Substitutions in an antibody Fv against a putative polysaccharide deacetylase

The target is a putative polysaccharide deacetylase family protein from Desulfovibrionaceae.

Target sequence: MENGTTTYEGWIYGIGEWQYSKISKLLKSAFPDVSYEYLDDNTGTVWISGPSPMFEEDEDNLLATFDLVADQIIESGKGVLLSKKWDNHGSVELKSYEFGSKTWTQKDFQLGA

Starting Fv, with heavy chain (HC) and light chain (LC) each numbered sequentially: VH: QVQLVQSGAEVKKPGASVKVSCKASGYGTQYFPMHWVRQAPGQGLEYMGWIRPKYGTTNYAQKFQGRVTMTRDTSISTVYMEVRRLRSDDTAVYYCATKRFHRMVWGQGTLVTVSS VL: DIVMTQSPSSLSASVGDRVTITCRASQNVGSKLHWYQHEPGKAPKLLIYAASNLEGGVTSRFSGSGSGTDFTLTISTLQPEDFATYYCLQTRFPIYTFGGGTKVDIK

The two are predicted to dock like this:
Amino acid sequence: MENGTTTYEGWIYGIGEWQYSKISKLLKSAFPDVSYEYLDDNTGTVWISGPSPMFEEDEDNLLATFDLVADQIIESGKGVLLSKKWDNHGSVELKSYEFGSKTWTQKDFQLGA
Amino acid sequence: QVQLVQSGAEVKKPGASVKVSCKASGYGTQYFPMHWVRQAPGQGLEYMGWIRPKYGTTNYAQKFQGRVTMTRDTSISTVYMEVRRLRSDDTAVYYCATKRFHRMVWGQGTLVTVSS
Amino acid sequence: DIVMTQSPSSLSASVGDRVTITCRASQNVGSKLHWYQHEPGKAPKLLIYAASNLEGGVTSRFSGSGSGTDFTLTISTLQPEDFATYYCLQTRFPIYTFGGGTKVDIK
Repeated sequence: MENGTTTYEGWIYGIGEWQYSKISKLLKSAFPDVSYEYLDDNTGTVWISGPSPMFEEDEDNLLATFDLVADQIIESGKGVLLSKKWDNHGSVELKSYEFGSKTWTQKDFQLGA
Repeated sequence: QVQLVQSGAEVKKPGASVKVSCKASGYGTQYFPMHWVRQAPGQGLEYMGWIRPKYGTTNYAQKFQGRVTMTRDTSISTVYMEVRRLRSDDTAVYYCATKRFHRMVWGQGTLVTVSS
Repeated sequence: DIVMTQSPSSLSASVGDRVTITCRASQNVGSKLHWYQHEPGKAPKLLIYAASNLEGGVTSRFSGSGSGTDFTLTISTLQPEDFATYYCLQTRFPIYTFGGGTKVDIK
């Protein structure tokens, strides 16, 4: 893991097994730990964790990935991914990505800047 | 896997327009920007702009503003790049490309020759 | 649009030489700088992504360094297949920008 690598941790509820089968390869390419918790035929929960240096280096791919994932979320679904980036000086950049059906929003936290 | 197939070579006269197509295969390609790059004979690579197929949103390099239009037809997973008011110095190989993570996937290139 | 200034525009070198190519950005691009190898008539081939990461399947003779505005591509021991044109590409800003290219010719 390179210095300054952003780490992600979170979950997204409301993704069916069929929808997950379509996005799982993309997610596992981006994150080292992705799992799916089956609930029923129309929904389940995707769990995401680990570093993703490729998304840090390519914001357009991150946003496109989030758009694709959000489009798979059922109407009642929701999720949150938290990102953390430490530098060598102890400063932390925190972001939250809050997901709903066909949408997501971002909130940035300015720590140590 | 993502593959990009472009339309065939074209010969045009100065003042005409050319429209090059790029058909994408692979899941979710409409979510990622499609970039256009050209290379004129003896010249370097020149970035032209991008289109995001899902939304039809575009962004053009300053040199091409006003002469280039990018459009899409999502029903056939195809984007188009049109250059209007062609000049002889628009003779080039035109490439479409898309990123998956850090990698670019390139189309095969389309030679457009502008000659009087 | 930002400007990427690449140096040198061309160079002559022998098999076995160490080659260094530089790229300077007009604005801070962080680590969003990539190196491509290109032969006319073919699609560009990615060598180094995000300043210093070697693309899978690319020989370790290639290495990249730098951040911010100044970047370097190094070929440690030039081989016959390395005679090509090399480009840097910045992807931090929405309009990507290539450097002018560096043609590496056999001496």

Nothing here is measured: the structures and the effects on binding are all computed predictions.

What happens with valine in place of HC Tyr27, leucine in place of HC Tyr31, glutamate in place of HC Arg100 and tyrosine in place of LC Asn53?

Result: The variant ranks far lower than the starting design, which remains the reference, the best design so far. HC Tyr31 originally lies against target Asp67 and Leu68 and hydrogen-bonds to Asp71. Leucine cannot make that bond, but the variant has no reliable placement, so the cause is uncertain.

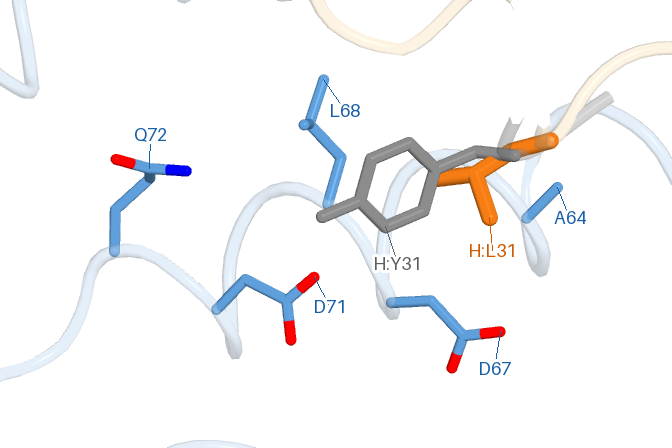
Leucine (orange) in place of HC Tyr31 (gray), with target Asp67, Leu68 and Asp71 (blue). These views use one predicted model apiece and draw its polar contacts as dashes; the text counts only contacts that most of the models share.

What about leucine in place of HC Phe32, arginine in place of HC Tyr55, asparagine in place of LC Lys32 and tyrosine in place of LC Ser52?

Result: The modelled interaction gets much weaker, and its geometry is uncertain. HC Phe32 rests on target Leu26, Asn61 and Ala64 in the reference, and leucine may fit that helical surface less well.

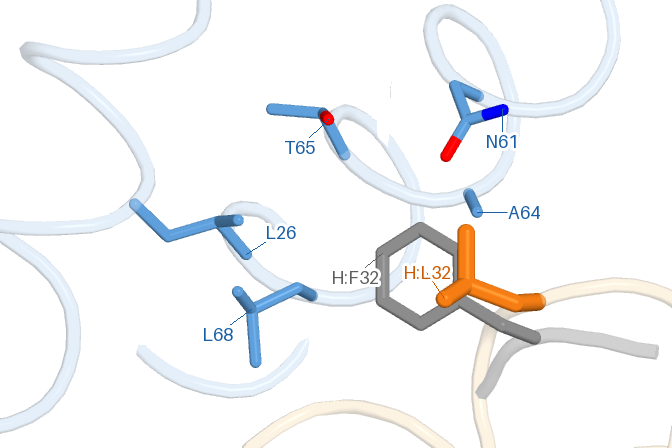
Leucine in place of HC Phe32, with target Leu26, Asn61 and Ala64.

How does the Fv fare with tyrosine in place of HC Pro33 and arginine in place of LC Tyr49?

Result: It ranks higher and becomes the reference. Neither old residue holds a steady contact. Now LC Arg49, a framework residue, forms a salt bridge with target Glu57, while HC Tyr33 grazes target Asp60. Glu57 also gains a hydrogen bond from LC Asn53 and loses its contact with LC Lys32. Charge pairing on this acidic stretch plausibly helps, though neither substitution is tested alone.

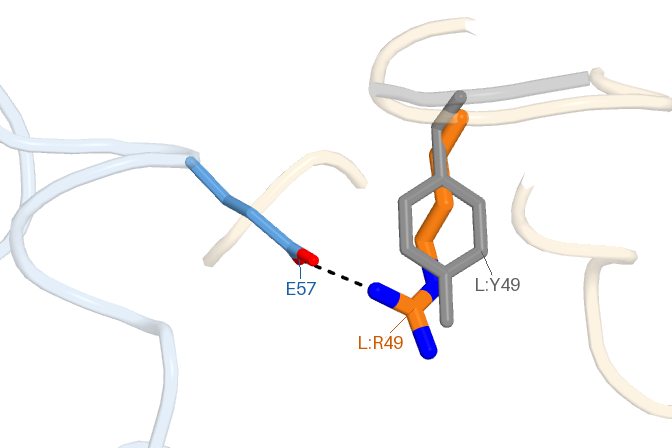
Arginine in place of LC Tyr49, with target Glu57.

What follows from methionine in place of HC Tyr27, leucine in place of HC Arg100, valine in place of HC Phe101 and asparagine in place of LC Lys32?

Result: The set is predicted to diminish binding sharply, and no dependable complex emerges. In the reference, HC Phe101 nestles among target Leu26, Ser29, Ala30, Met54, Asp58, Asn61 and Leu62. Valine is probably too small to fill this partly hydrophobic pocket.

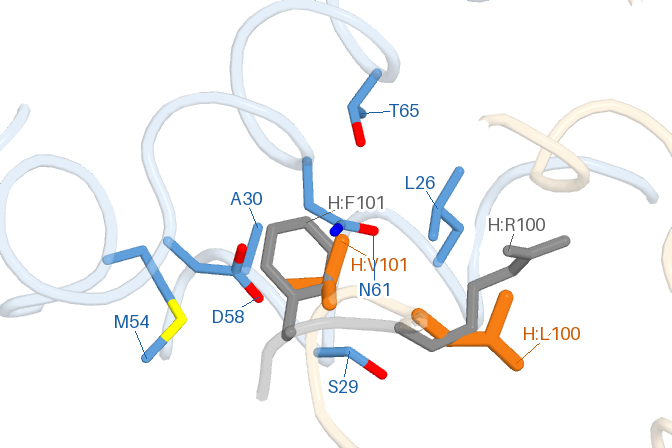
Valine in place of HC Phe101 and leucine in place of HC Arg100, overlaid on the earlier pose, with target Leu26, Met54 and Asn61.

What is the effect of leucine in place of both HC Tyr27 and LC Lys32?

Result: This variant ranks much lower. The tyrosine had met target Lys22 and hydrogen-bonded to Gln72, while the lysine only brushed target Glu56. The variant cannot be placed with confidence, and these contacts do not explain so large a drop.

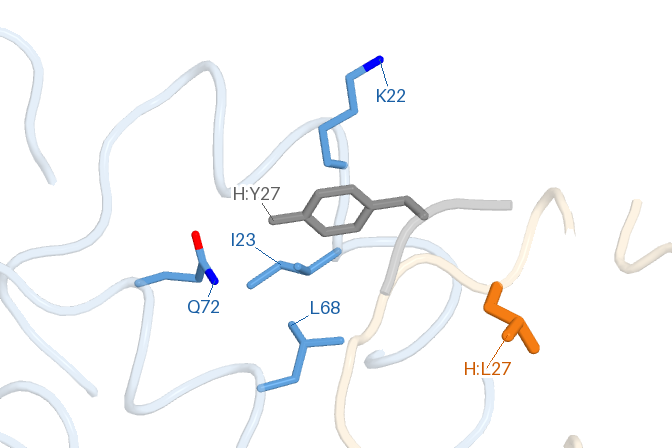
Leucine in place of HC Tyr27, overlaid on the earlier pose, with target Lys22 and Gln72.

What comes of aspartate in place of HC Tyr31, with tyrosine in place of both HC Phe32 and HC Phe101?

Result: The modelled interaction gets far weaker, leaving no trustworthy structure. Aspartate would bring negative charge beside target Asp67 and Asp71, and the new hydroxyls would add polarity near target Leu26. Either could contribute.

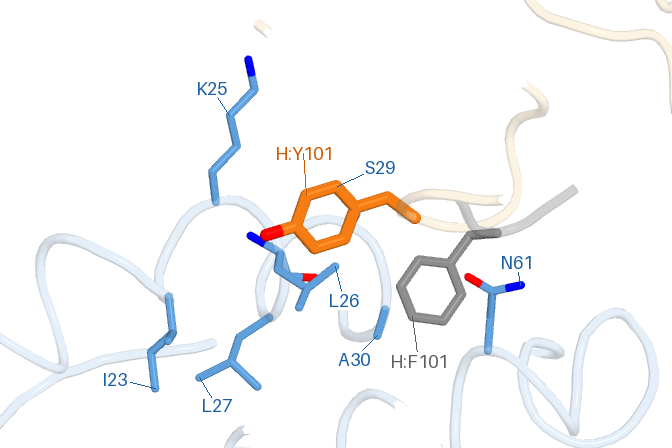
Tyrosine in place of HC Phe101, overlaid on the earlier pose, with target Leu26, Ala30 and Asn61.

How do leucine in place of HC Tyr31 and serine in place of LC Lys32 compare with the reference?

Result: They are predicted to diminish binding greatly, and the pose is unresolved. Since the lysine hardly reaches target Glu56, the likelier cost is losing the tyrosine's ring against target Leu68 and its hydrogen bond to Asp71.

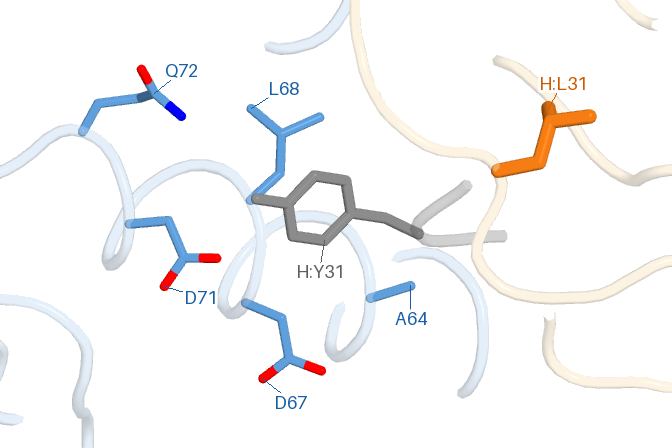
Leucine in place of HC Tyr31, overlaid on the earlier pose, with target Leu68 and Asp71.

What happens with leucine in place of LC Lys32, alanine in place of LC Glu55 and lysine in place of LC Arg92?

Result: The modelled interaction gets stronger, and all three substitutions join the reference. LC Leu32 settles against target Glu57, perhaps along its nonpolar stem, although LC Asn53 loses its hydrogen bond to that glutamate. The other two positions make no steady contact before or after, so any contribution from them is unexplained.

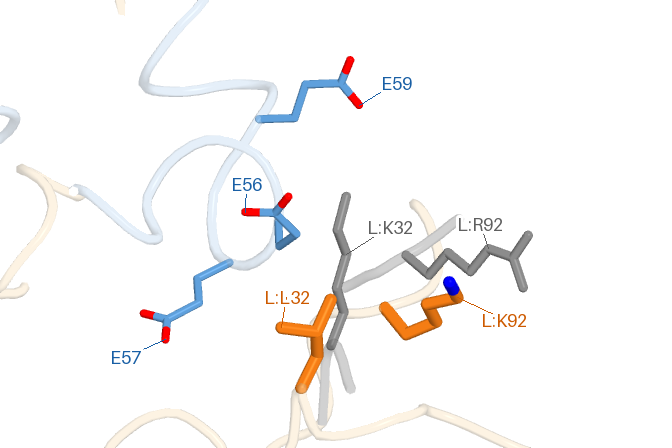
Leucine in place of LC Lys32 and lysine in place of LC Arg92, with target Glu56, Glu57 and Glu59.

What about leucine in place of HC Tyr27, glutamate in place of HC Gln30, histidine in place of HC Arg52 and phenylalanine in place of HC Met104?

Result: Together they are predicted to boost binding, and all are carried forward. HC Leu27 leans on target Leu68 instead of Lys22 and Gln72, while HC Phe104, like the methionine, has no steady contact. Elsewhere, HC Tyr31 gains contact with target Ala64, HC Arg100 meets target Leu26, and the HC Phe101 backbone hydrogen-bonds to target Asn61.

There are apparent costs: HC Glu30 sits near the like-charged target Asp71, and the salt bridges from HC Arg52 to target Asp67 and from HC Lys54 to Asp71 disappear. Closer packing may outweigh them. The reference now holds both leucines that earlier ranked much lower as a pair, suggesting that their effect depends on the surrounding sequence.

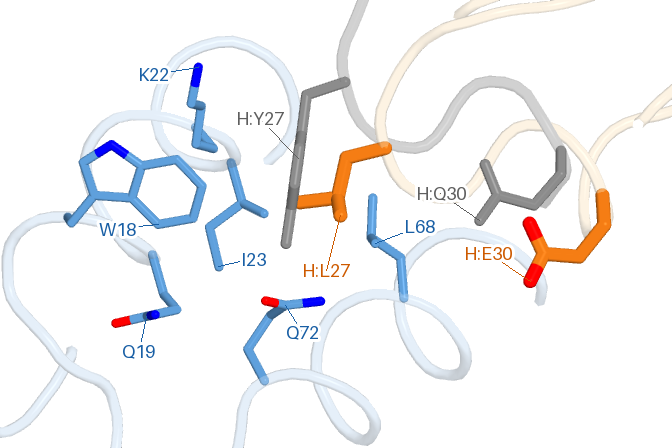
Leucine in place of HC Tyr27 and glutamate in place of HC Gln30, with target Lys22, Leu68 and Gln72.

What do histidine in place of HC Phe101 and leucine in place of LC Asn53 do?

Result: The variant ranks far lower, with no reliable pose. The asparagine only skims target Glu57, so suspicion falls on histidine, whose smaller, polar ring may be ill suited to target Leu26, Met54 and Leu62.

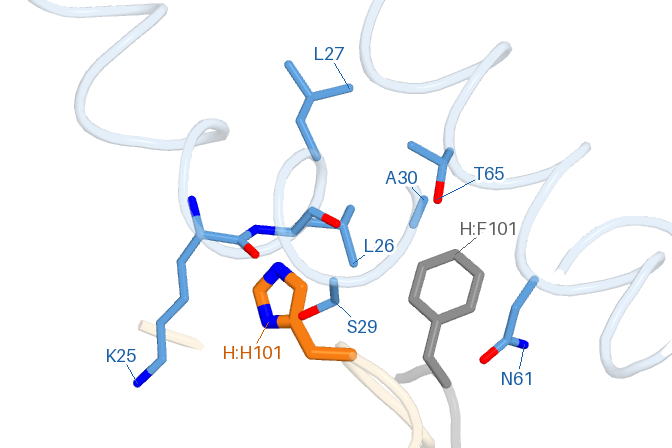
Histidine in place of HC Phe101, overlaid on the earlier pose, with target Leu26, Ala30 and Asn61.

How does the design respond to phenylalanine in place of both HC Gly28 and LC Leu32, alanine in place of HC Phe101 and histidine in place of LC Arg49?

Result: Its modelled interaction gets much weaker, and its placement is uncertain. Alanine would leave the phenylalanine's pocket largely empty, and the shorter, mostly neutral histidine is unlikely to keep the salt bridge to target Glu57.

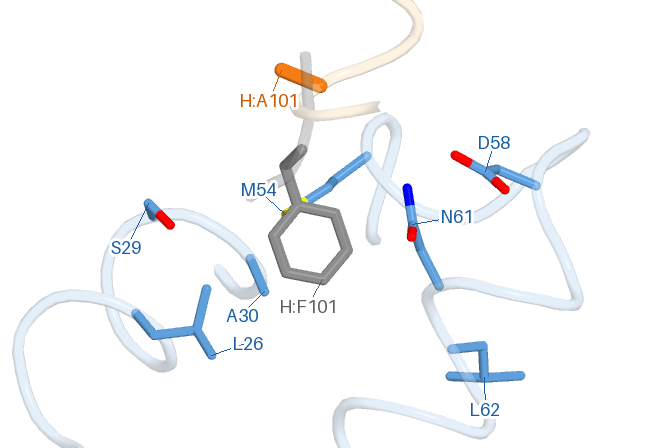
Alanine in place of HC Phe101, with target Leu26, Met54 and Leu62.

What follows from serine in place of HC Tyr31 and threonine in place of LC Leu32?

Result: Binding is predicted to diminish steeply, with no dependable structure to inspect. Serine keeps a hydroxyl but is probably too short to reach target Asp71 or cover Ala64 and Leu68. Threonine may also offer target Glu57 less surface.

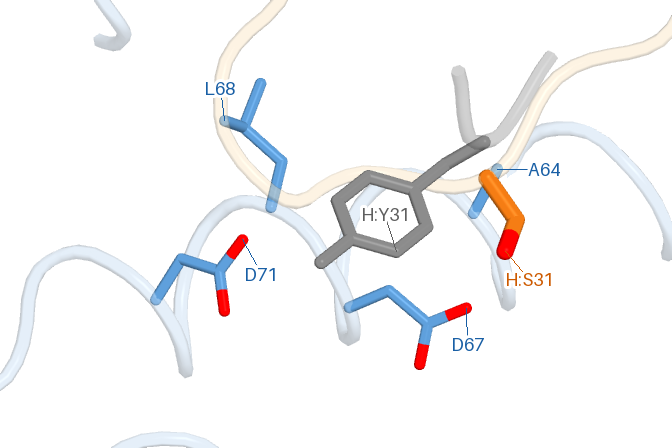
Serine in place of HC Tyr31, overlaid on the earlier pose, with target Ala64, Leu68 and Asp71.

What about arginine in place of HC Tyr31 and valine in place of HC His102?

Result: The pair ranks much lower and gives no clear binding geometry. Arginine could complement target Asp67 and Asp71, but charge may not make up for the tyrosine's flat ring. Replacing the histidine, which rests against target Asp58, may matter too.

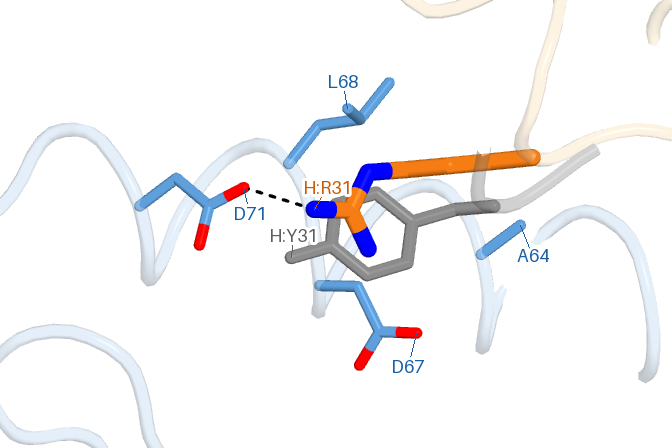
Arginine in place of HC Tyr31, with target Asp67, Leu68 and Asp71.

What does tryptophan do in place of both HC Phe32 and HC Phe101?

Result: The modelled interaction gets far weaker, and the Fv cannot be positioned reliably. Both phenylalanines touch target Asn61 in the reference, so larger rings might crowd this part of the interface.

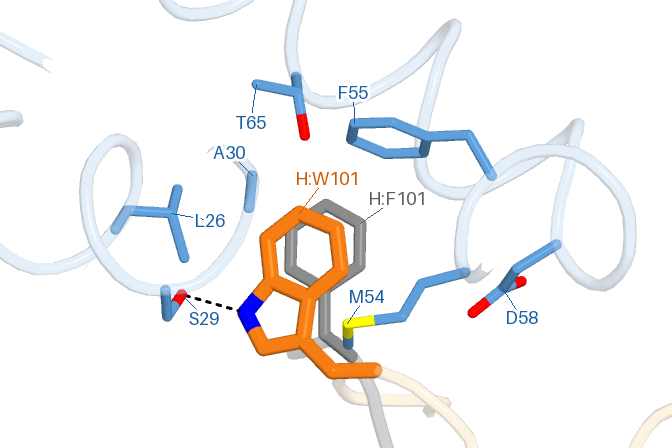
Tryptophan in place of HC Phe101, with target Leu26, Ala30 and Met54.

What comes of glycine in place of HC Tyr33, leucine in place of HC Phe101 and lysine in place of LC Tyr96?

Result: These are predicted to diminish binding greatly, leaving the pose in doubt. HC Tyr33 lies against target Asp60 in the reference, and LC Tyr96 grazes it. Glycine has no side chain to offer there, and leucine, though hydrophobic, may not match the pocket's shape as phenylalanine does.

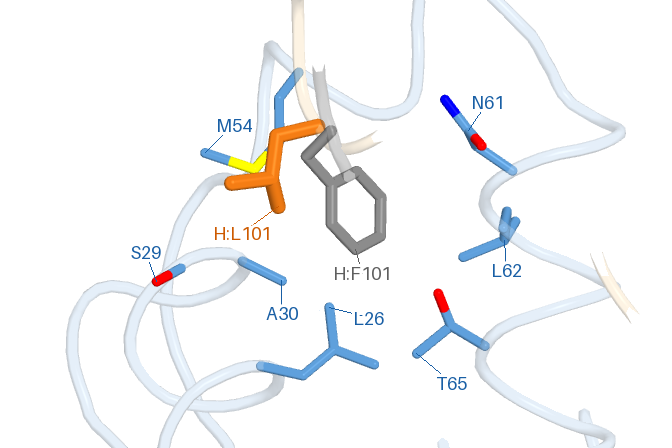
Leucine in place of HC Phe101, with target Leu26, Met54 and Leu62.

How does a variant fare with leucine in place of HC Tyr31 and arginine in place of HC Phe101?

Result: It ranks far lower and yields no trustworthy complex. Plausible causes are the loss of the hydroxyl that bonds to target Asp71 and the cost of burying a charge among target Leu26, Met54 and Leu62.

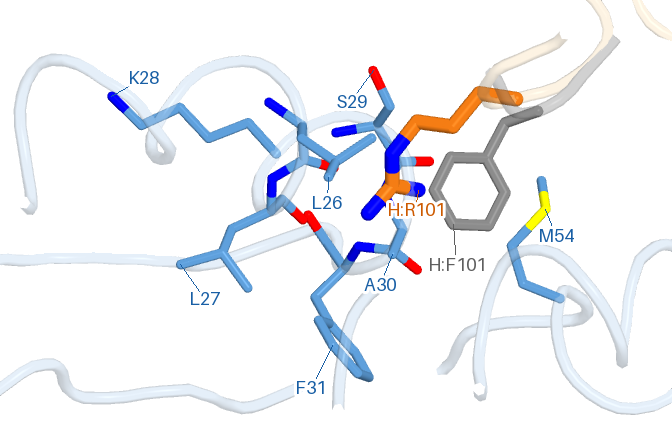
Arginine in place of HC Phe101, overlaid on the earlier pose, with target Leu26, Ala30 and Met54.

What happens with leucine in place of HC Arg100, tyrosine in place of HC Phe101, arginine in place of LC Leu32 and serine in place of LC Asn53?

Result: The modelled interaction gets much weaker. HC Tyr101 occupies the pocket and hydrogen-bonds to target Thr65 and the Asn61 backbone, but lacks the contact with Leu62. LC Arg32 bonds to the backbone of target Glu56, and LC Ser53 meets target Phe55. Meanwhile HC Leu100 misses target Leu26, HC Leu27 leaves target Leu68, and HC Tyr31 leaves target Ala64. The added polar contacts apparently do not repay the lost nonpolar packing.

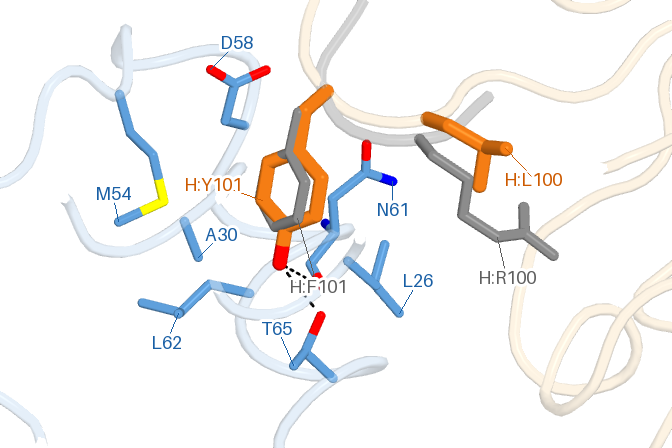
Tyrosine in place of HC Phe101 and leucine in place of HC Arg100, with target Leu26, Asn61, Leu62 and Thr65.

What is the effect of methionine in place of HC Leu27, glutamine in place of HC Arg100 and asparagine in place of LC Tyr96?

Result: The variant ranks lower, so the reference stands. Methionine contacts target Lys22 instead of Leu68, glutamine stays against target Leu26, and asparagine loses the faint touch on target Asp60. HC Tyr31 and HC Tyr33 lose their packing with target Ala64 and Asp60, respectively, which may outweigh gains such as the restored salt bridge between HC Lys54 and target Asp71.

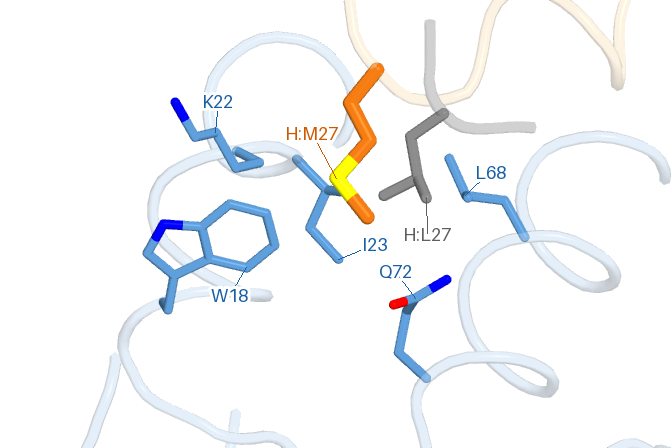
Methionine in place of HC Leu27, with target Lys22 and Leu68.

The best design overall carries HC Leu27, Glu30, Tyr33, His52 and Phe104, with LC Leu32, Arg49, Ala55 and Lys92. It ranks far higher than the start, and its interface is confidently predicted.

Final sequence: VH: QVQLVQSGAEVKKPGASVKVSCKASGLGTEYFYMHWVRQAPGQGLEYMGWIHPKYGTTNYAQKFQGRVTMTRDTSISTVYMEVRRLRSDDTAVYYCATKRFHRFVWGQGTLVTVSS VL: DIVMTQSPSSLSASVGDRVTITCRASQNVGSLLHWYQHEPGKAPKLLIRAASNLAGGVTSRFSGSGSGTDFTLTISTLQPEDFATYYCLQTKFPIYTFGGGTKVDIK

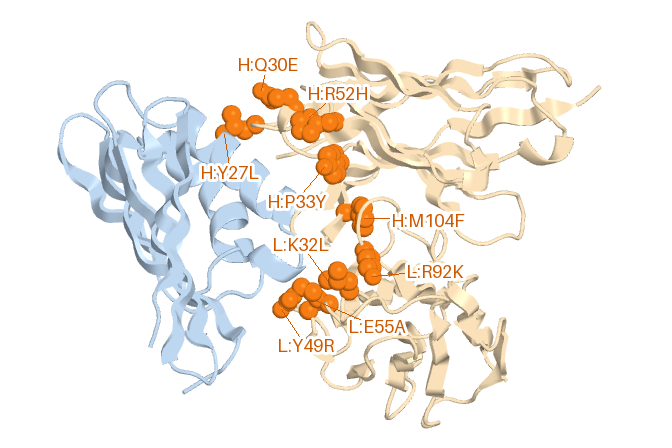
The final complex, with the target pale blue, the binder pale orange and side chains that differ from the start as orange spheres.

Against this target, the predictions favor an aromatic core: HC Phe101 in the pocket lined by target Leu26, Ala30, Met54 and Leu62, HC Phe32 against target Asn61 and Ala64, and HC Tyr31 covering target Leu68 while hydrogen-bonding to Asp71. Every variant that alters one of these ranks far lower, although none is altered alone.

Around that core, they favor positive charge facing the acidic stretch, with HC Lys99 at target Asp58 and Asp60 and LC Arg49 at target Glu57. They also favor packing by HC Tyr33 on target Asp60 and, in the final sequence context, by HC Leu27 on target Leu68 and LC Leu32 on target Glu57. They argue against shrinking, enlarging or charging the core rings, making the pocket residue more polar, or trading nonpolar packing for extra hydrogen bonds and salt bridges.